Interviewer: A lysine stands out on this target, a charged residue at the edge of a patch of leucines and tyrosines. The protein is a TrmB family transcriptional regulator from Halalkalicoccus, possibly a single domain of it, and the binder is a 93-residue minibinder.

The target sequence: MSQATLTQEAAATTPTTAAIDSLLAELDSSNAKLVYLYLATVEEASIDDLQTALEIQQLTLFPTLRTLEDEDLIERNGETITVAA

The starting design: SNYLARAIRILAEKIAEMSPEKALNALKLVKSIVEDDDDDSEYMIAIKAEIIRQADKIMNAIKAGFNPSKEDLKAALEYLKDFVIQQEEEASN

Predicted complex (target, then binder):
Amino acid sequence: MSQATLTQEAAATTPTTAAIDSLLAELDSSNAKLVYLYLATVEEASIDDLQTALEIQQLTLFPTLRTLEDEDLIERNGETITVAA
Amino acid sequence: SNYLARAIRILAEKIAEMSPEKALNALKLVKSIVEDDDDDSEYMIAIKAEIIRQADKIMNAIKAGFNPSKEDLKAALEYLKDFVIQQEEEASN
């Protein structure tokens, strides 16, 4: 094994890692972190998908999505919700 | 209400499908959810510490270039899922 073949160069400083660190610093709601966790593990989800998978009521979910959207962490494309690039 | 159980359930179902980088980020999020939980009972403090210990073990293995098998990840996360779900049942009855 060669150290020159490591593909993890700056893995601790990759854009994805930096984005997660920024997310953790900007979010202080466990609901927001939970919703983002789910969206980051699937490519896309509907409102119904989020309610079912997370067992969250709409009264909690919609403010949570609004927070994530305000922070530019998610995008809404019609009825589909995805993690923002 | 029971964010810990839901977070562990998500990991148990999804982590085997994730790239190592995604798995590390998901584990960081779960640790943050655990740290945000404000239940200070001695029992919950012990549960939170166990979740963090298990998450750290998986994260350290991945950072070292060892990718735990899907079976090992599933077993560890099912253990945590069952433990947290049992706490959720006690709190919500």

How do they meet?

Designer: Every structure and binding effect here is a computed prediction, not an experimental finding. Binder helices 1 and 2 lie across that patch, and binder S32, I33 and D36 gather around the lysine, target K33.

Interviewer: Binder Y3, in helix 1, rests against target S30 and N31 and hydrogen-bonds to N31. I only have budget for mutations that improve binding. Does Y3V qualify?

Designer: It qualifies; predicted binding goes up, and Y3V enters the working design. Valine keeps target S30 and trades N31 for L34. Binder D36 gains a hydrogen bond to target S30, while binder I33 loses touch with L34. A compact nonpolar group probably suits this spot better than a ring.

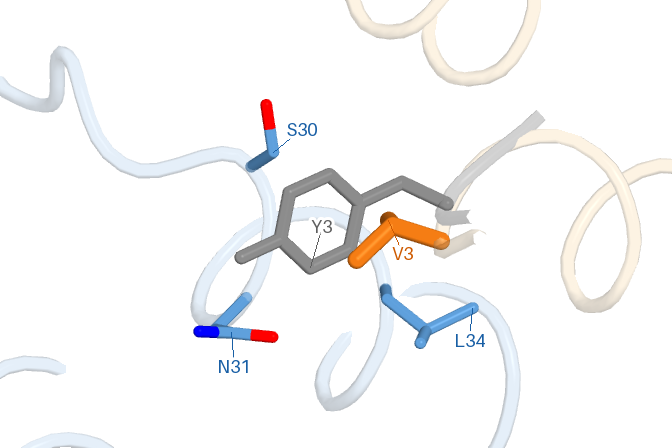
Y3V with target S30, N31 and L34, showing the old side chain in gray, the new one in orange and target residues in blue. Only one of the repeated predictions is pictured each time, with dashes for its possible hydrogen bonds; the discussion ignores those that don't recur across predictions.

Interviewer: Farther along helix 1, binder K14 touches target T41. Does K14H help or hurt?

Designer: It helps, by prediction, and is carried forward. Histidine still meets T41, and binder K22 now touches that threonine and hydrogen-bonds to its backbone. The benefit may therefore be indirect.

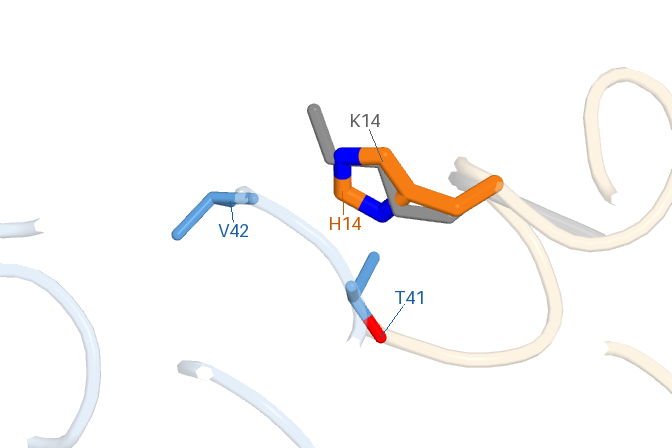
K14H with target T41 and V42.

Interviewer: Binder L29, in helix 2, now lies against target K33, Y36 and L37. Should I expect L29I to boost binding?

Designer: Yes, a boost is predicted, so L29I joins the working design. Isoleucine keeps those neighbors and also reaches target L24. The two side chains are the same size, which suggests that branching nearer the backbone fits this hydrophobic surface better.

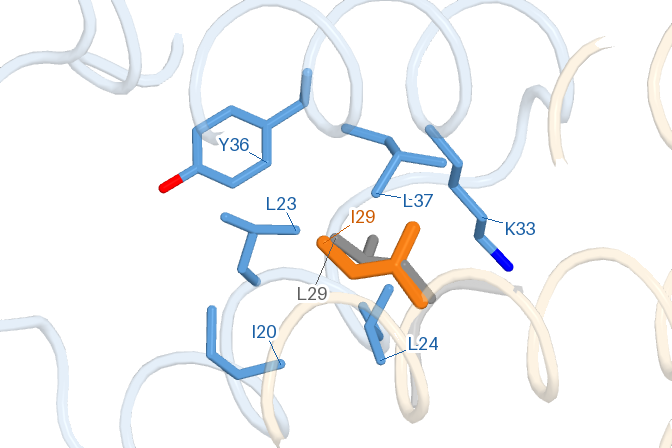
L29I with target I20, L23, L24, K33, Y36 and L37.

Interviewer: Binder V3 sits against target S30 and L34. Does V3I strengthen the binder's hold?

Designer: No, modelled binding stays roughly where it was, and valine stays. Isoleucine touches the same residues, so its extra carbon seems to add little.

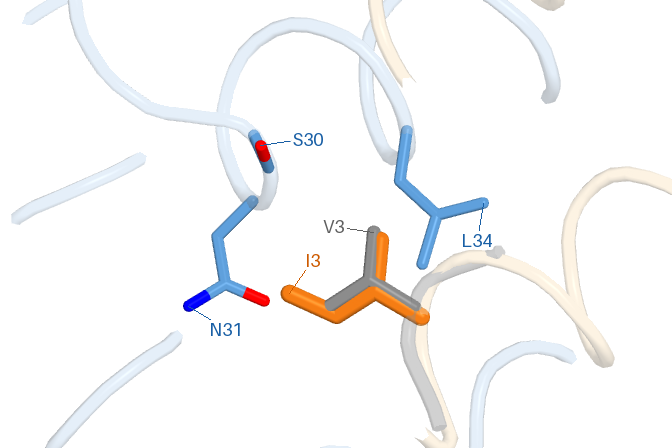
V3I with target S30, N31 and L34.

Interviewer: Binder E90, in helix 4, has no lasting contact with the target. Does E90A earn a place in my budget?

Designer: It doesn't; predicted binding is flat, and E90 remains. Alanine makes no lasting contact either, as expected so far from the interface.

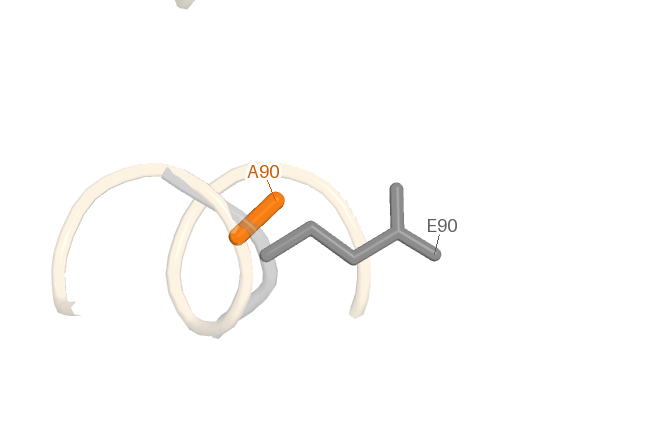
E90A, with no target residue near enough to draw.

Interviewer: Binder K22, in helix 2, hydrogen-bonds to the backbone of target A40 and T41 and forms a salt bridge with target E43. Does K22Y help or hurt?

Designer: It hurts predicted binding, so lysine stays. Tyrosine lies against target P15, A40 and T41 and hydrogen-bonds to T41, but the salt bridge and the bond to A40 are gone. The added packing apparently cannot replace what the charged amine provides.

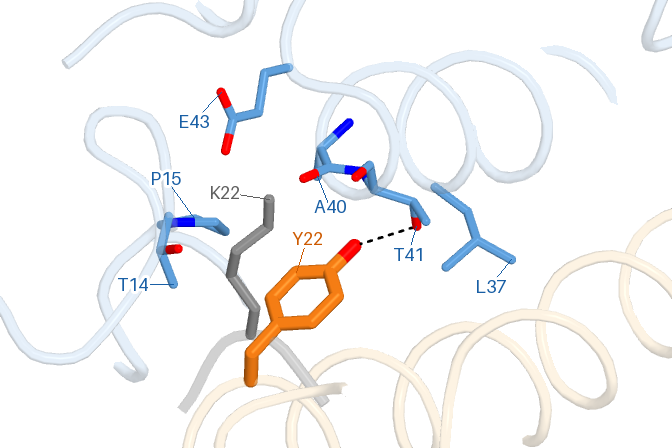
K22Y with target T14, P15, L37, A40, T41 and E43.

Interviewer: Binder K31 is also in helix 2, without a consistent partner on the target. Should I expect a boost from K31R?

Designer: No, expect no change, and the working design keeps K31. Arginine preserves the charge and likewise finds no regular partner.

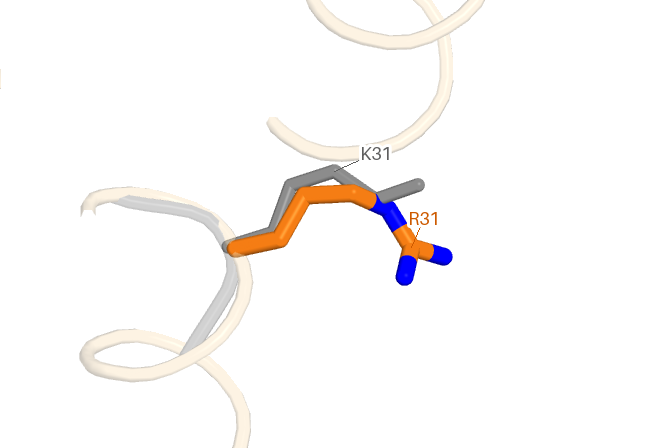
K31R, with no target residue close enough to show.

Interviewer: Binder R6, in helix 1, touches target L34, L54 and E55, hydrogen-bonds to the backbone of L54 and E55, and forms a salt bridge with E55. Does R6L tighten the hold?

Designer: No, computed binding stays about level, and R6 is retained. Leucine keeps contact with L34 and L54 while giving up the polar bonds. Perhaps nonpolar contact matters most here, since exposed polar bonds must compete with water.

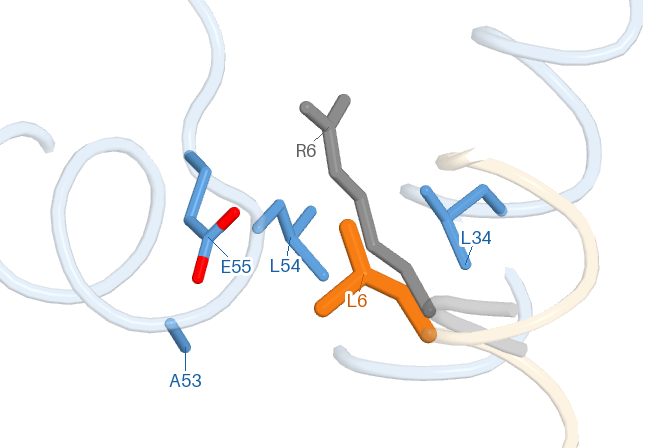
R6L with target L34, A53, L54 and E55.

Interviewer: Binder V30, in helix 2, only grazes target L37. Is V30L worth paying for?

Designer: It isn't; predicted binding is flat, so V30 stays. Leucine makes no persistent contact despite its length. Binder I10 loses target L37 and binder K22 gains packing against target T41, with no evident net effect.

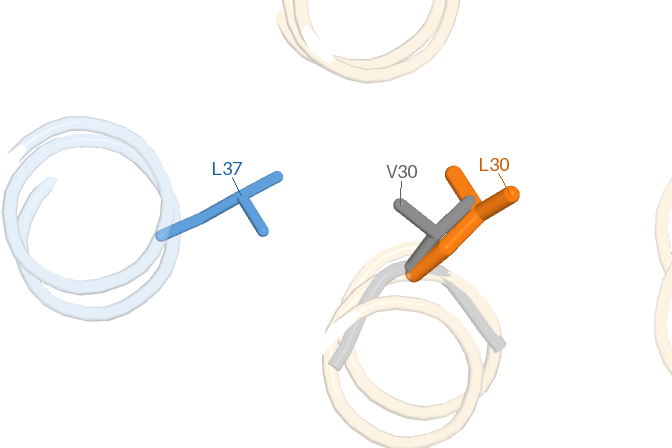
V30L with target L37.

Interviewer: Binder I10, in helix 1, nestles among target L37, Y38, T41 and L54. Does I10F help or hurt?

Designer: Neither, in the prediction, and I10 remains. Phenylalanine keeps L37, Y38 and T41 but not L54, and binder K22 loses its bond to the backbone of target A40. The patch seems to accommodate a ring without rewarding it.

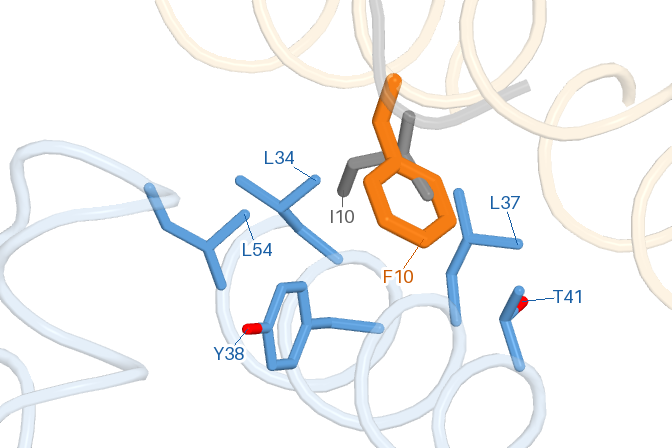
I10F with target L34, L37, Y38, T41 and L54.

Interviewer: Binder E21, in helix 2, touches and hydrogen-bonds to T14 in a target loop. Is E21A likely to boost binding?

Designer: No, expect no change; E21 stays. Alanine only brushes T14, so that hydrogen bond probably contributes little.

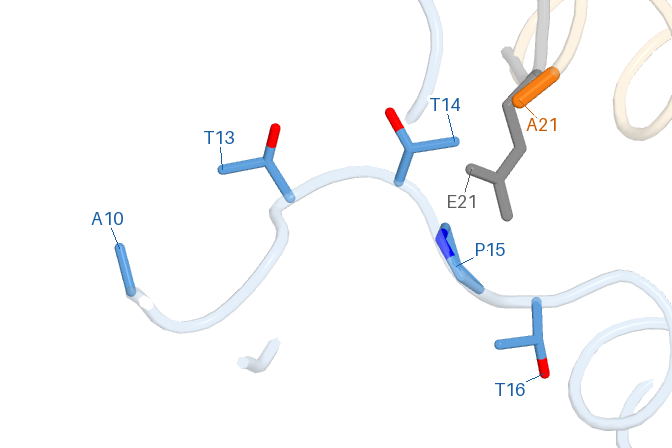
E21A with target A10, T13, T14, P15 and T16.

Interviewer: Binder A7, in helix 1, makes only glancing contact with target L34 and L37. Does A7Y strengthen the grip?

Designer: No, predicted binding gets far weaker, and alanine is kept. Tyrosine does press against both leucines, but binder V3 loses target S30, and binder R6 loses target L34 and its bond to the L54 backbone. The ring probably lacks room and pushes helix 1 out of position.

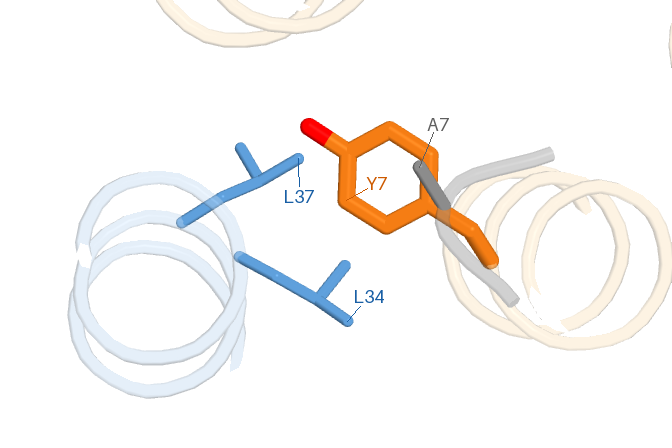
A7Y with target L34 and L37.

Interviewer: Binder M18, in the loop between helices 1 and 2, leans on target T41. Does M18F qualify for my budget?

Designer: It doesn't; modelled binding is flat, and M18 stays. Phenylalanine meets the same threonine, so either hydrophobic side chain appears adequate.

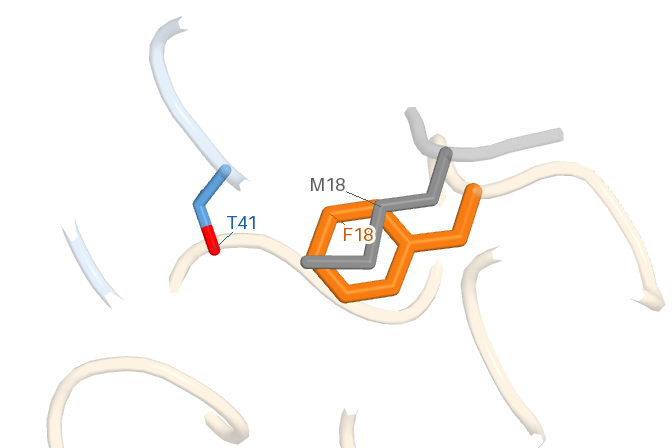
M18F with target T41.

Interviewer: Binder I29 contacts target L24, K33, Y36 and L37. Does I29Q help or hurt?

Designer: It hurts predicted binding badly, so isoleucine stays. Glutamine retains only Y36 and L37. Binder N25 and K28 also come away from target I20, and binder E21 loses its packing against target T14. An amide is costly to bury among nonpolar groups, and it plausibly unsettles this stretch of helix 2.

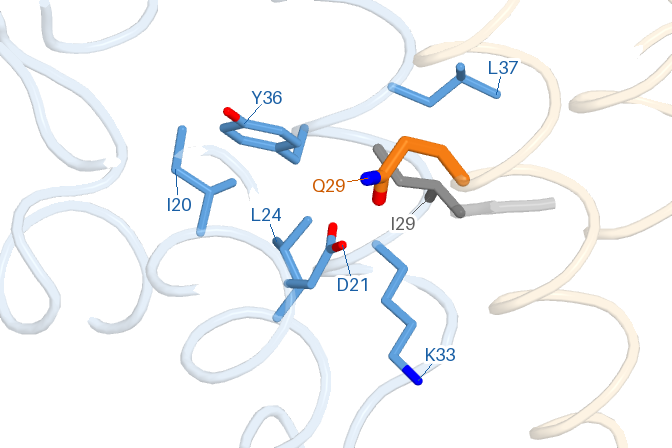
I29Q with target I20, D21, L24, K33, Y36 and L37.

Interviewer: Binder S32, in helix 2, touches target L24 and K33 and hydrogen-bonds to K33. Should I expect S32I to boost binding?

Designer: No, expect a steep decline; serine stays. Isoleucine contacts target I20, D21 and L24 but loses K33, and binder R6, E21 and K22 each give up a contact. The missing hydroxyl, the added bulk or both could be responsible, and this candidate cannot separate them.

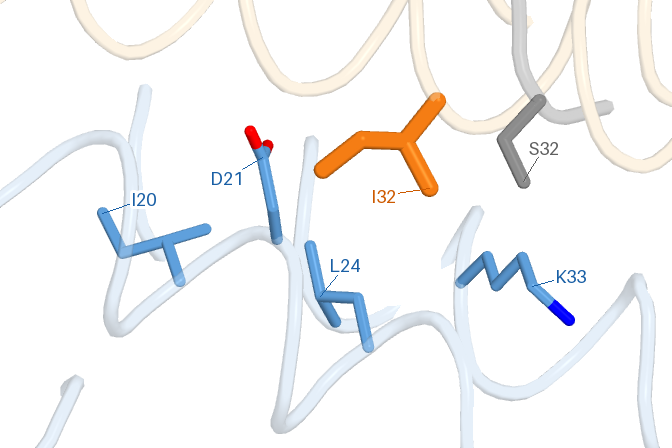
S32I with target I20, D21, L24 and K33.

Interviewer: Binder K22 has its bonds to the backbone of target A40 and T41 and its salt bridge with E43. Does K22T strengthen the hold?

Designer: No, computed binding gets weaker, and K22 is kept. Threonine merely skims target T14 and A40. Both a large and a small neutral replacement fall short, which suggests this position needs a positive charge with enough reach to meet E43.

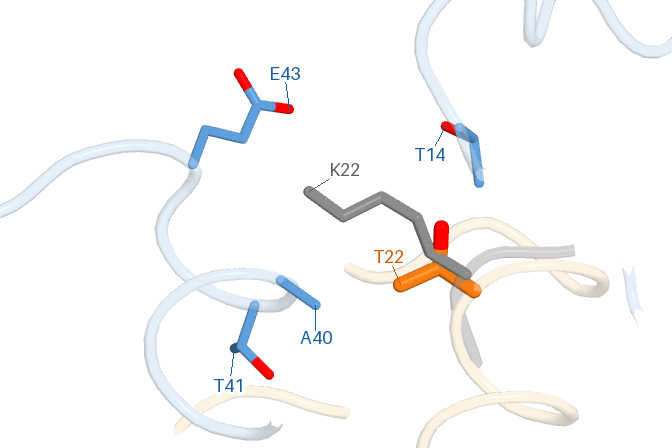
K22T with target T14, A40, T41 and E43.

Interviewer: Which design comes out best overall?

Designer: Y3V+K14H+L29I. It is predicted to bind far better than the starting design, and its interface is modelled with confidence.

Its sequence: SNVLARAIRILAEHIAEMSPEKALNALKIVKSIVEDDDDDSEYMIAIKAEIIRQADKIMNAIKAGFNPSKEDLKAALEYLKDFVIQQEEEASN

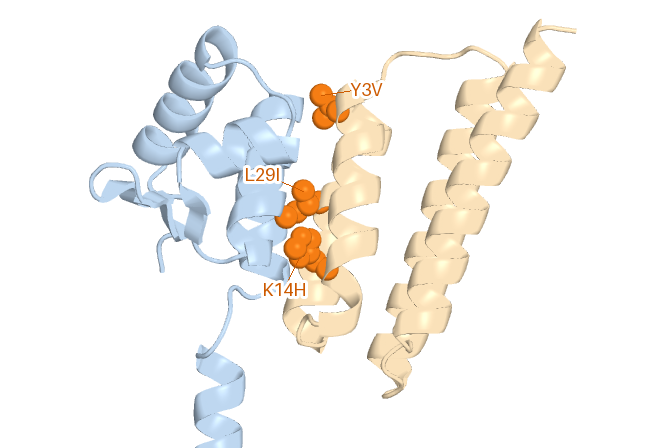
The whole final complex, with the target pale blue, the binder pale orange and the side chains of Y3V+K14H+L29I as orange spheres.

Interviewer: What does this target want from a binder?

Designer: On binder helix 2, the predictions favor a branched hydrophobic residue at 29, with isoleucine the best of those tried against target L24, K33, Y36 and L37. They favor a small hydrogen-bonding serine at 32, which engages target K33 alongside binder D36, and a lysine at 22 reaching target E43 and the nearby backbone.

On helix 1, they favor valine or isoleucine at 3 against target L34, a small residue at 7, and histidine at 14 beside target T41. Binder positions 6, 10, 18 and 21 touch the target but tolerate the replacements tried, while the mutations at 30, 31 and 90 bring nothing.

The predictions argue most strongly against a large ring at 7, a polar amide at 29 and a bulky hydrophobic group at 32, and also against losing the charge at 22. At 7, 22 and 32, a larger side chain gains contacts of its own while the design fares worse, so new packing has to be weighed against the interactions it displaces.